# Editing a nanobody against a VapC family toxin

The surface this nanobody covers is a mostly helical patch on a VapC family toxin from Spirosomataceae, where hydrophobic side chains lie among polar and acidic ones. All structures and changes in binding described here are computed, not measured.

Target: MIYFDTDVLINYLIEQDSVKNQKAIQLYQEASKNGVFFCSLLCLQEAAFVLARLKVSANDIKTMVDGLMTSQTVNYDVVNYRRAIELARKIGFQNINDCIHTALAETHCKELYTFNQSDFKKIQKHTQLK

Starting nanobody: EVQLVESGGGLVEAGGSLRLSCVASGLTLSDFSTAWFRQVPGQEREFVSHIRMGDDSTYYADSVKGRFTISRDNAKNAMYLQMNELKPDDTAVYYCAATLTLATEFYGDRLYAFWGQGTQVTVSS

Folding the sequences together gives this model.
């Protein structure tokens, strides 16, 4: 499974940057056709919030988040949360959501996709994810 | 695994009708913006018709408006193109496509993430 972070999902859903949009479409297509697409309820929650701030209609947001849901879509549990707290203790609690994304990806995936490598650079020191 | 599969193409005389089907697996088609495109060998892919996600509004290329009708059957996870008053110029490979990308213009094939393999429609004079 491949964990899609919220930034990659937003760039698929909305063409804010044409290059990132085209890349996100390609990544989503390839992962979905190969049965390895993964996103969490946390990603969908964050995406819904960002889309609302971008003034996307409620009906469009609903269909977008429903369309991204799969049978593999899950929320984090206490084990994921405790792992995320250990990561945040090392890299800072201002990054708690990225730590939760990382903990979920460690449990369910082998890879994590992001367009923001600099944000994940600190976390990479503390995880086996690529 | 996501897959779109078209069917219903064939040979038909000018003035005739065909109904194309697109069945999806691995996704819920009613959550997506869905479209039909067509392509003649050696030409660019041409937009035919579209159902928008969110509100299910429909749109048609001028060349097919009034003759073609796009629809969806959510229970079968399928999309259809009813093609009436067919002309030789409608001869092409027809593709179904799907995406979650929000767009103000529905003509661009670059915005569609998933594509079927196509079904041939041939209209004889």
């Amino acid at each position: 499974m491949i964990y899609f972070d919220t930034d990659v999902l937003i760039n698929y859903l909305i063409e804010q940057d044409s290059v990132k949009n085209q890349k996100a479409i390609q990544l989503y297509q390839e992962a979905s056709k190969n049965g390895v697409f993964f996103c969490s309820l946390l990603c969908l929650q964050e995406a819904a919030f960002v889309l609302a701030r971008l003034k996307v209609s409620a009906n469009d947001i609903k269909t977008m988040v429903d369309g991204l849901m799969t049978s593999q879509t899950v929320n984090y549990d206490v084990v994921n949360y405790r792992r995320a707290i250990e990561l945040a203790r090392k890299i800072g609690f201002q990054n708690i959501n990225d730590c939760i994304h990382t903990a979920l990806a460690e449990t369910h995936c082998k890879e994590l996709y992001t367009f923001n490598q600099s944000d994940f650079k600190k976390i990479q020191k503390h995880t086996q994810l690529k | 695994e996501v897959q779109l599969v078209e069917s219903g193409g064939g040979l038909v005389e000018a003035g005739g009708s065909l109904r194309l089907s697109c069945v999806a697996s691995g996704l819920t088609l009613s959550d997506f913006s869905t479209a039909w495109f067509r392509q003649v060998p050696g030409q660019e892919r041409e937009f035919v018709s579209h159902i928008r996600m969110g509100d299910d509004s429909t749109y048609y290329a001028d060349s097919v408006k009034g003759r073609f009708t796009i629809s969806r059957d959510n229970a079968k996870n399928a999309m259809y193109l009813q093609m009436n008053e067919l002309k030789p110029d409608d001869t092409a490979v027809y593709y179904c496509a799907a995406t979650l990308t929000l767009a103000t213009e529905f003509y661009g094939d670059r915005l569609y993430a998933f594509w079927g393999q196509g079904t041939q429609v041939t209209v004889s004079s």

Residues are numbered sequentially along each chain, not by an antibody scheme. Each trial edits the working design, the best nanobody so far, and is compared with it.

## Trial 1: Met53Leu

Met53, in the binder's CDR2, rests against the target's Met64. It seems from the prediction that the Met53Leu variant binds much less strongly than the working design. No reliable complex emerges, so contacts cannot explain why this conservative edit fares so poorly.

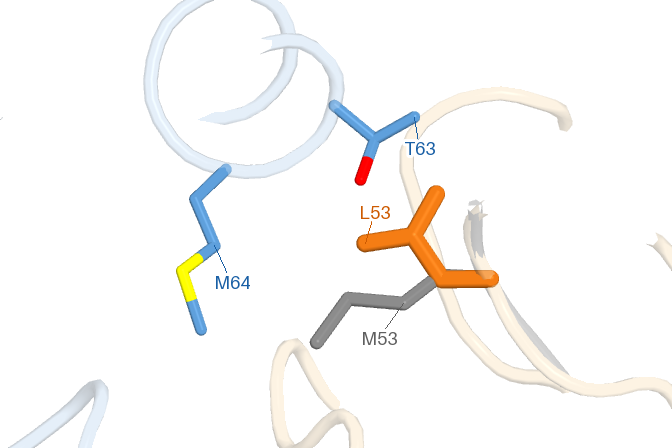
Met53Leu overlaid on the earlier pose near target Thr63 and Met64, with the old side chain gray, the new one orange and target residues blue. The close-ups each come from a single predicted structure, whose polar contacts are dashed; the discussion ignores those that don't recur across predictions.

## Trial 2: Leu100Glu and Thr101Ser

In CDR3, Leu100 nestles among the target's Tyr12, Leu13, Gly67 and Leu68, while Thr101 hydrogen-bonds to the Tyr12 backbone. The pair is predicted to destabilize the complex greatly, leaving its geometry uncertain. A charge in leucine's hydrophobic site is a plausible cause, though the edits are not separated.

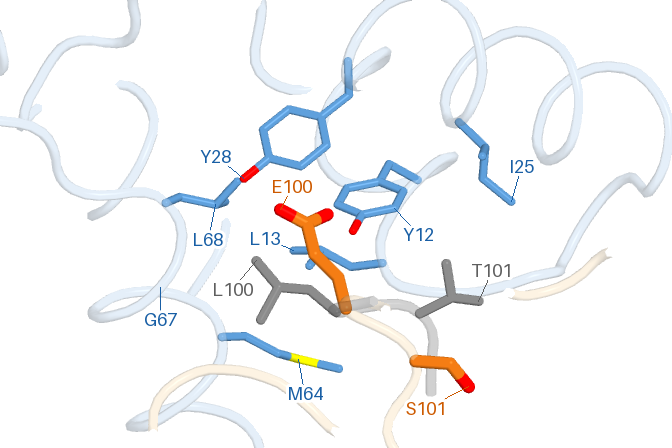
Leu100Glu and Thr101Ser overlaid on the earlier pose near target Tyr12, Leu13 and Leu68.

## Trial 3: Leu102Met

Leu102 of CDR3 shares a main-chain hydrogen bond with the target's Leu13 and touches Ile14, Val56 and Met64. Adding Leu102Met should make binding far weaker, and the model finds no convincing placement. Methionine is also hydrophobic, so leucine's branched shape may matter.

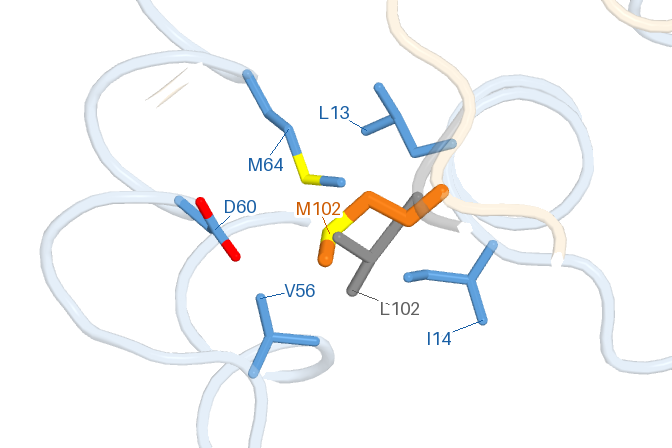
Leu102Met near target Leu13, Ile14, Val56 and Met64.

## Trial 4: Asp31Asn

Asp31, in CDR1, lies against the target's Asp66 and Gly67, bringing like charges together. The Asp31Asn variant is predicted to bind more strongly and becomes the working design.

Asparagine keeps the same neighbors without the charge, probably relieving repulsion. Elsewhere, the binder's Gly54 gains a backbone hydrogen bond to target Asn59, while Met53 loses touch with Met64.

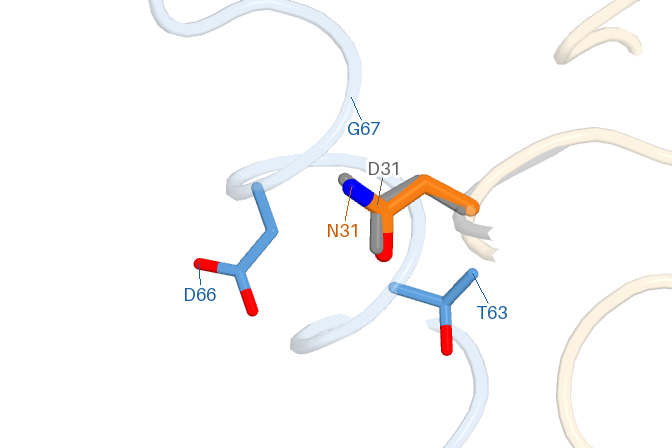
Asp31Asn beside target Asp66 and Gly67.

## Trial 5: Thr99Asp and Arg110Phe

In CDR3, Thr99 hydrogen-bonds to the target's Tyr12. Arg110 forms a salt bridge with target Glu15 and a backbone hydrogen bond to Gln22. These edits sharply destabilize the modelled complex, and no dependable arrangement remains. Phenylalanine cannot make the salt bridge, and aspartate brings charge beside an aromatic ring, so either could be responsible.

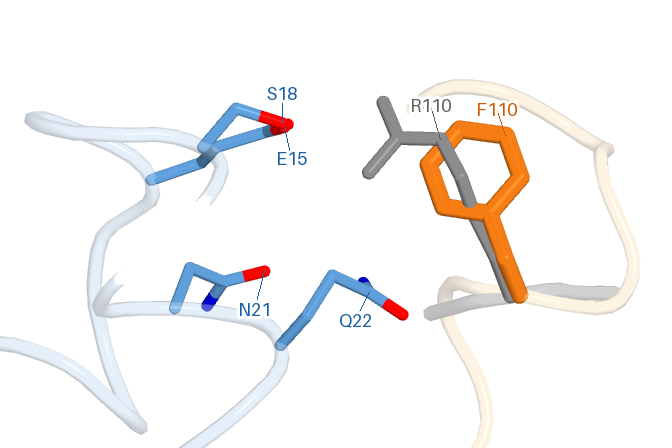
Arg110Phe overlaid on the earlier pose near target Glu15, Ser18 and Gln22.

## Trial 6: Leu100Ser and Leu111Ile

Leu100 fills the hydrophobic site by the target's Tyr12, whereas Leu111, also in CDR3, only grazes target Glu15, Asn21 and Ile25. Adding both edits should make binding weaker.

Ser100 hydrogen-bonds to Tyr12 but no longer reaches Leu13, Gly67 or Leu68, and Ile111 remains peripheral. The binder's Thr99 bond and Ala113 packing with Tyr12 also disappear. New contacts by binder Phe32 and Met53 apparently cannot make up for the emptied site.

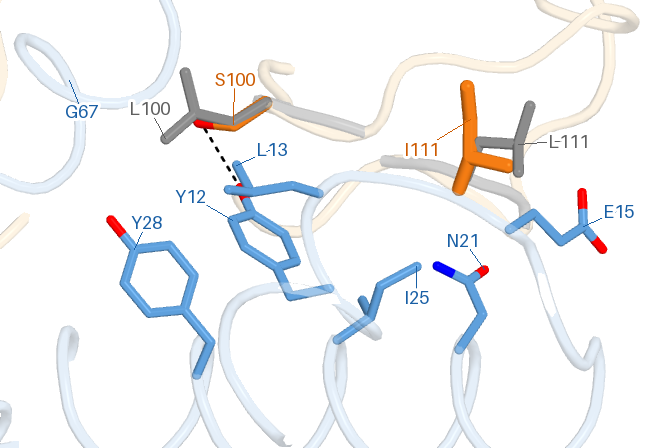
Leu100Ser and Leu111Ile near target Tyr12, Leu13 and Ile25.

## Trial 7: Tyr112Gly and Phe114Val

At the end of CDR3, Tyr112 brushes the target's Ile25, and Phe114 lies across target Tyr28, Gln29 and Ser32. The variant appears in the model to bind much less strongly, with no trustworthy docked structure. Removing both rings may cost surface coverage and support for the loop.

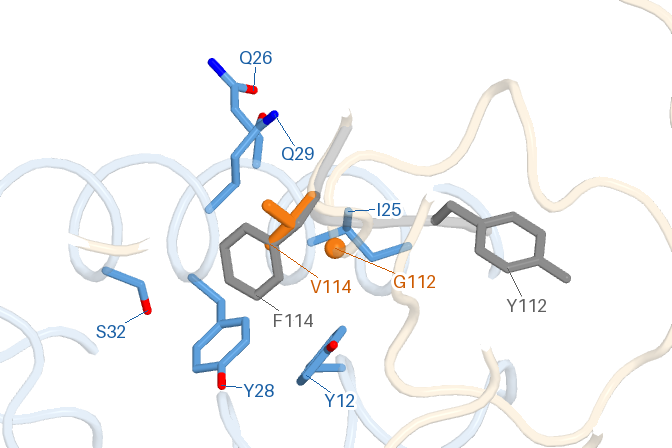
Tyr112Gly and Phe114Val overlaid on the earlier pose near target Ile25, Tyr28, Gln29 and Ser32.

## Trial 8: Ala103Ser and Leu111His

Ala103, in CDR3, has no lasting contact with the target, and Leu111 sits loosely near target Glu15. Together the edits are predicted to stabilize the complex, and both join Asn31 in the working design.

His111 hydrogen-bonds to Glu15, while Ser103 stays off the target. The binder's Met53 regains target Met64, and Phe114 now reaches Lys33. A polar partner for the glutamate is the likeliest explanation, although serine's share is unknown.

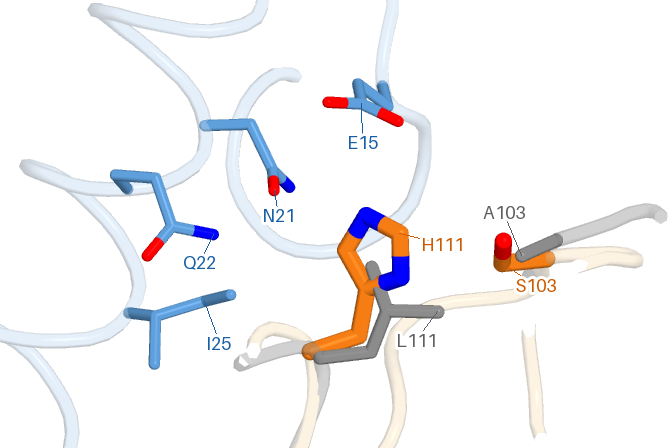
Ala103Ser and Leu111His, with target Glu15, Asn21, Gln22 and Ile25.

## Trial 9: Thr101Ser and Arg110Trp

Thr101 bonds to the target's Tyr12 backbone. Arg110 now hydrogen-bonds to target Ser18 as well as engaging Glu15 and Gln22. Adding these edits should make binding far weaker.

Ser101 preserves its bond, but Trp110 merely leans on Gln22, which points to arginine's lost polar network. The binder's Thr99 also lets go of Tyr12, and framework Val2 loses its main-chain bond and packing with target Ser32.

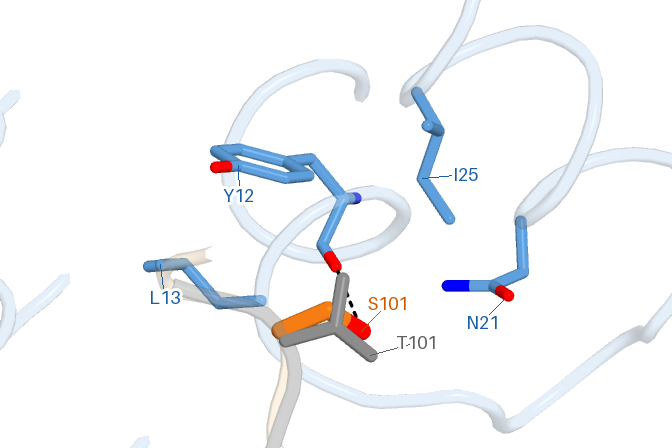
Thr101Ser near target Tyr12 and Leu13.

## Trial 10: Leu100Arg and Arg110Tyr

Leu100 occupies the site lined by the target's Leu13 and Leu68, and Arg110 pairs with target Glu15. The variant is computed to bind much less strongly, and its position is unresolved. Putting charge in a hydrophobic site and removing it from a salt bridge could both contribute.

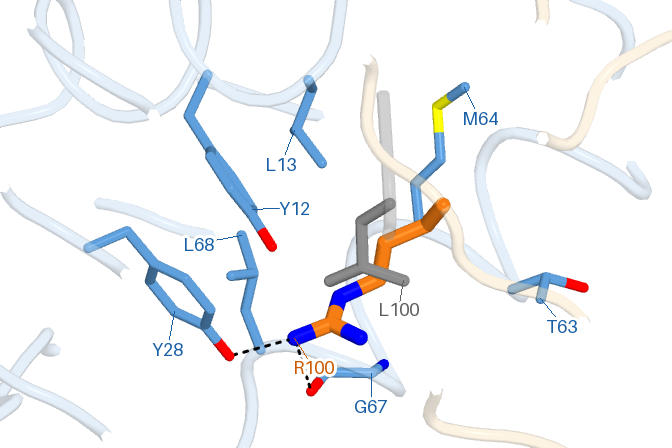
Leu100Arg among target Tyr12, Leu13, Gly67 and Leu68.

## Trial 11: Gly54Gln and Phe114Tyr

Gly54 of CDR2 bonds through its backbone to the target's Asn59, and Phe114 covers target Tyr28, Gln29, Ser32 and Lys33. The predicted outcome is a greatly destabilized complex.

Gln54 trades its bond for packing against Asn59 and Thr63. Tyr114 hydrogen-bonds to Tyr28 and Ser32 but leaves Gln29 and Lys33. The binder's Val2 and Met53 packing and Thr99 bond also go, suggesting that the added bulk shifts the fit.

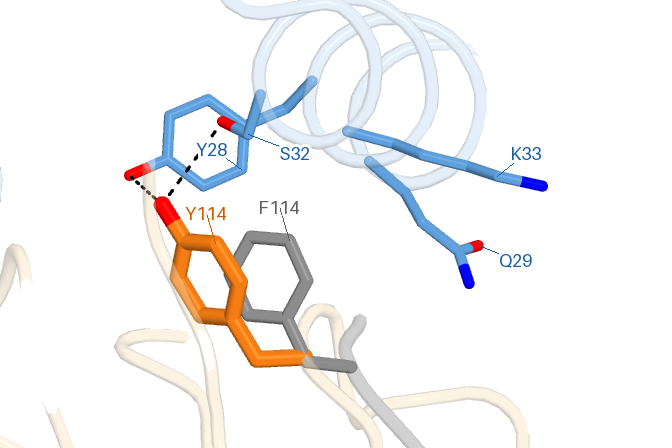
Phe114Tyr beside target Tyr28, Gln29, Ser32 and Lys33.

## Trial 12: Asn31Asp and Arg110Lys

Asn31 sits against the target's Asp66 and Gly67, and Arg110 links target Glu15, Ser18 and Gln22. Adding this pair should make binding weaker.

Asp31 restores the like-charge pairing, and the binder's Gly54 and Thr99 lose their bonds. Lys110 retains only the backbone bond to Gln22. Positive charge alone may not replace arginine's longer, forked side chain, but the reversal at position 31 could itself explain the decline.

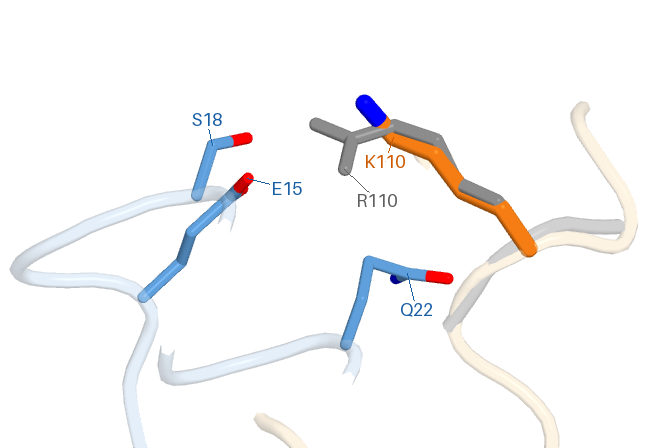
Arg110Lys near target Glu15, Ser18 and Gln22.

## Trial 13: Phe32Leu and Tyr112His

Phe32, in CDR1, only skims the target's Tyr12, Tyr28 and Gly67, as Tyr112 does target Ile25. The variant is predicted to bind much less strongly.

Leu32 has no persistent target contact, His112 still skims Ile25, and the binder's Thr99 loses its bond to Tyr12. These modest changes do not readily explain so large a drop. Perhaps the original rings help shape the loops.

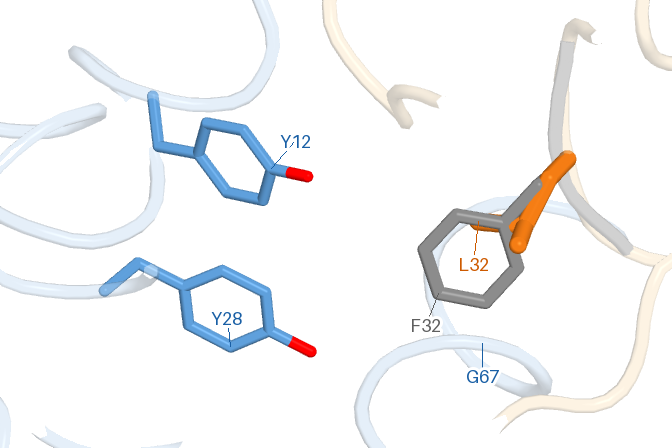
Phe32Leu near target Tyr12, Tyr28 and Gly67.

## Trial 14: Phe32Met and Ala113Ser

Phe32 touches the target lightly, while Ala113 of CDR3 sits against target Tyr12 and makes a backbone bond to Gln29. These edits destabilize the modelled complex.

Met32 makes no steady contact. Ser113 hydrogen-bonds to Tyr12, but its Gln29 bond and Thr99's bond to Tyr12 vanish, so the new hydroxyl may simply displace an existing partner. The binder's Leu100 also exchanges target Leu13 for Tyr28, and Phe114 loses Lys33.

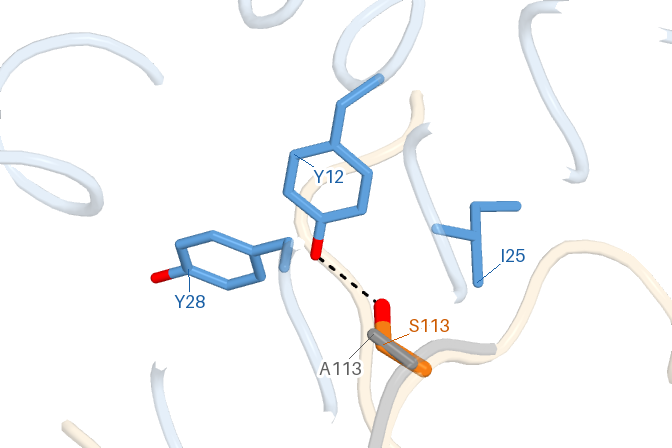
Ala113Ser near target Tyr12, Ile25 and Tyr28.

## Trial 15: Phe32Tyr and Thr101Pro

Phe32 lies near the target's Tyr28, and Thr101 bonds to the target's Tyr12 backbone. Adding both edits should make binding far weaker.

Tyr32 gains a hydrogen bond to Tyr28, but Pro101 only grazes Leu13 and Met64. The binder's Gly54 and His111 lose their bonds too. Proline cannot donate a hydrogen bond and restricts the backbone, so it may distort CDR3.

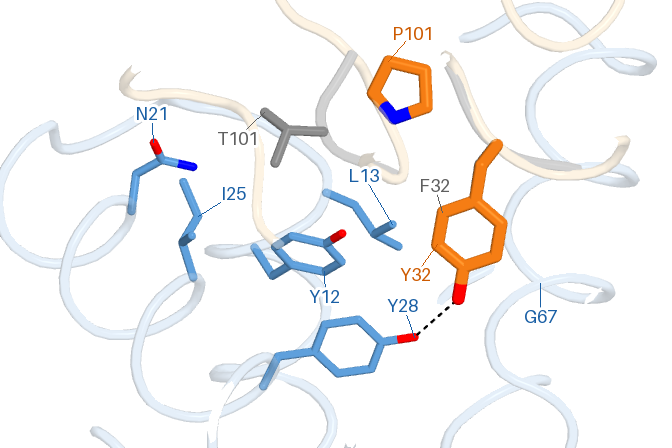
Phe32Tyr and Thr101Pro near target Tyr12, Leu13 and Tyr28.

## Trial 16: Arg52Asn

Arg52, in CDR2, forms a salt bridge with the target's Asp60. The Arg52Asn variant is expected to bind less strongly. Short, neutral Asn52 makes no stable target contact, and nearby Gly54 loses its bond to target Asn59. The salt bridge probably helps hold this loop in place.

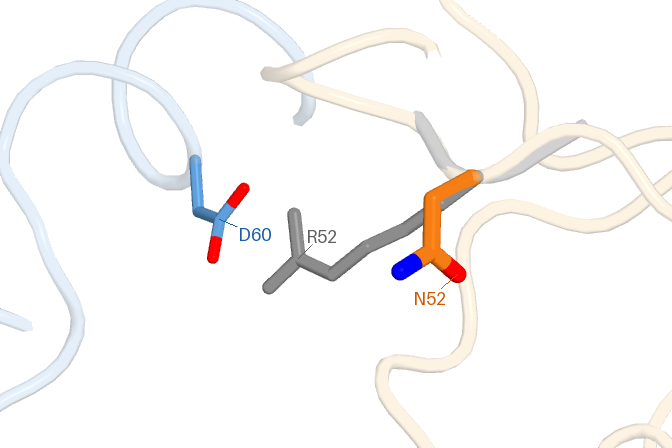
Arg52Asn near target Asp60.

## Trial 17: Arg52Tyr

Here tyrosine replaces the same arginine opposite the target's Asp60. The edit is predicted to destabilize the complex greatly. Tyr52 touches and hydrogen-bonds to Asp60, yet the Gly54 bond is again lost. A neutral hydrogen bond seems a poor substitute for the charge pair, though the contacts do not explain why the loss is larger than with asparagine.

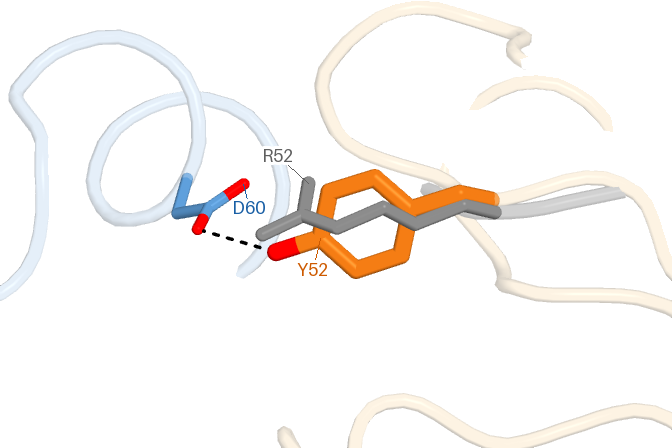
Arg52Tyr near target Asp60.

## The resulting design

The best design is that of trial 8, carrying Asp31Asn, Ala103Ser and Leu111His. Its interface is modelled confidently, and it is predicted to bind far better than the starting nanobody.

Final nanobody: EVQLVESGGGLVEAGGSLRLSCVASGLTLSNFSTAWFRQVPGQEREFVSHIRMGDDSTYYADSVKGRFTISRDNAKNAMYLQMNELKPDDTAVYYCAATLTLSTEFYGDRHYAFWGQGTQVTVSS

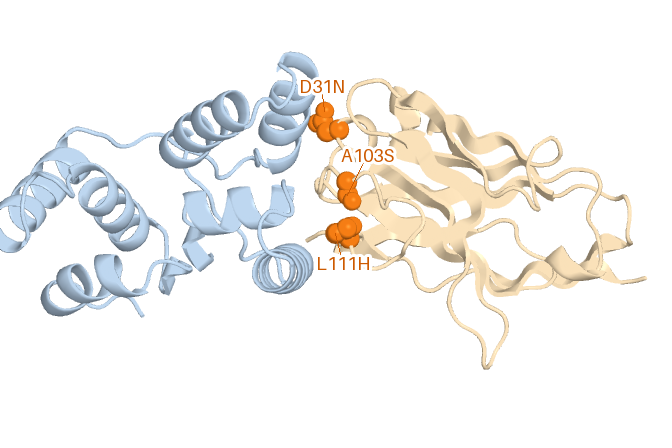
The final complex, with the target pale blue, the binder pale orange and side chains that differ from the start as orange spheres.

## What this target wants

The predictions favor an interface built on CDR3. Leu100 supplies hydrophobic bulk beside the target's Tyr12, Leu13 and Leu68, and Leu102 lies against target Met64. Thr99 and Thr101 hydrogen-bond to Tyr12, little Ala113 fits against it, and Phe114 covers the helix around target Gln29.

Around this core, the predictions favor complementing the target's acids: Arg52 for Asp60, Arg110 and a hydrogen-bonding His111 for Glu15, and neutral Asn31 beside Asp66. The binder's Glu105 remains close to Glu15, a possible repulsion left untested.

They disfavor negative charge at binder position 31, polar or charged residues at 100, and replacing either arginine. Even conservative edits at Met53 and Leu102 fare badly. Phe32, Gly54 and Tyr112 also seem best retained, although, as for many positions, the evidence comes only from paired edits. A new hydrogen bond is unlikely to help if it costs existing packing or a salt bridge.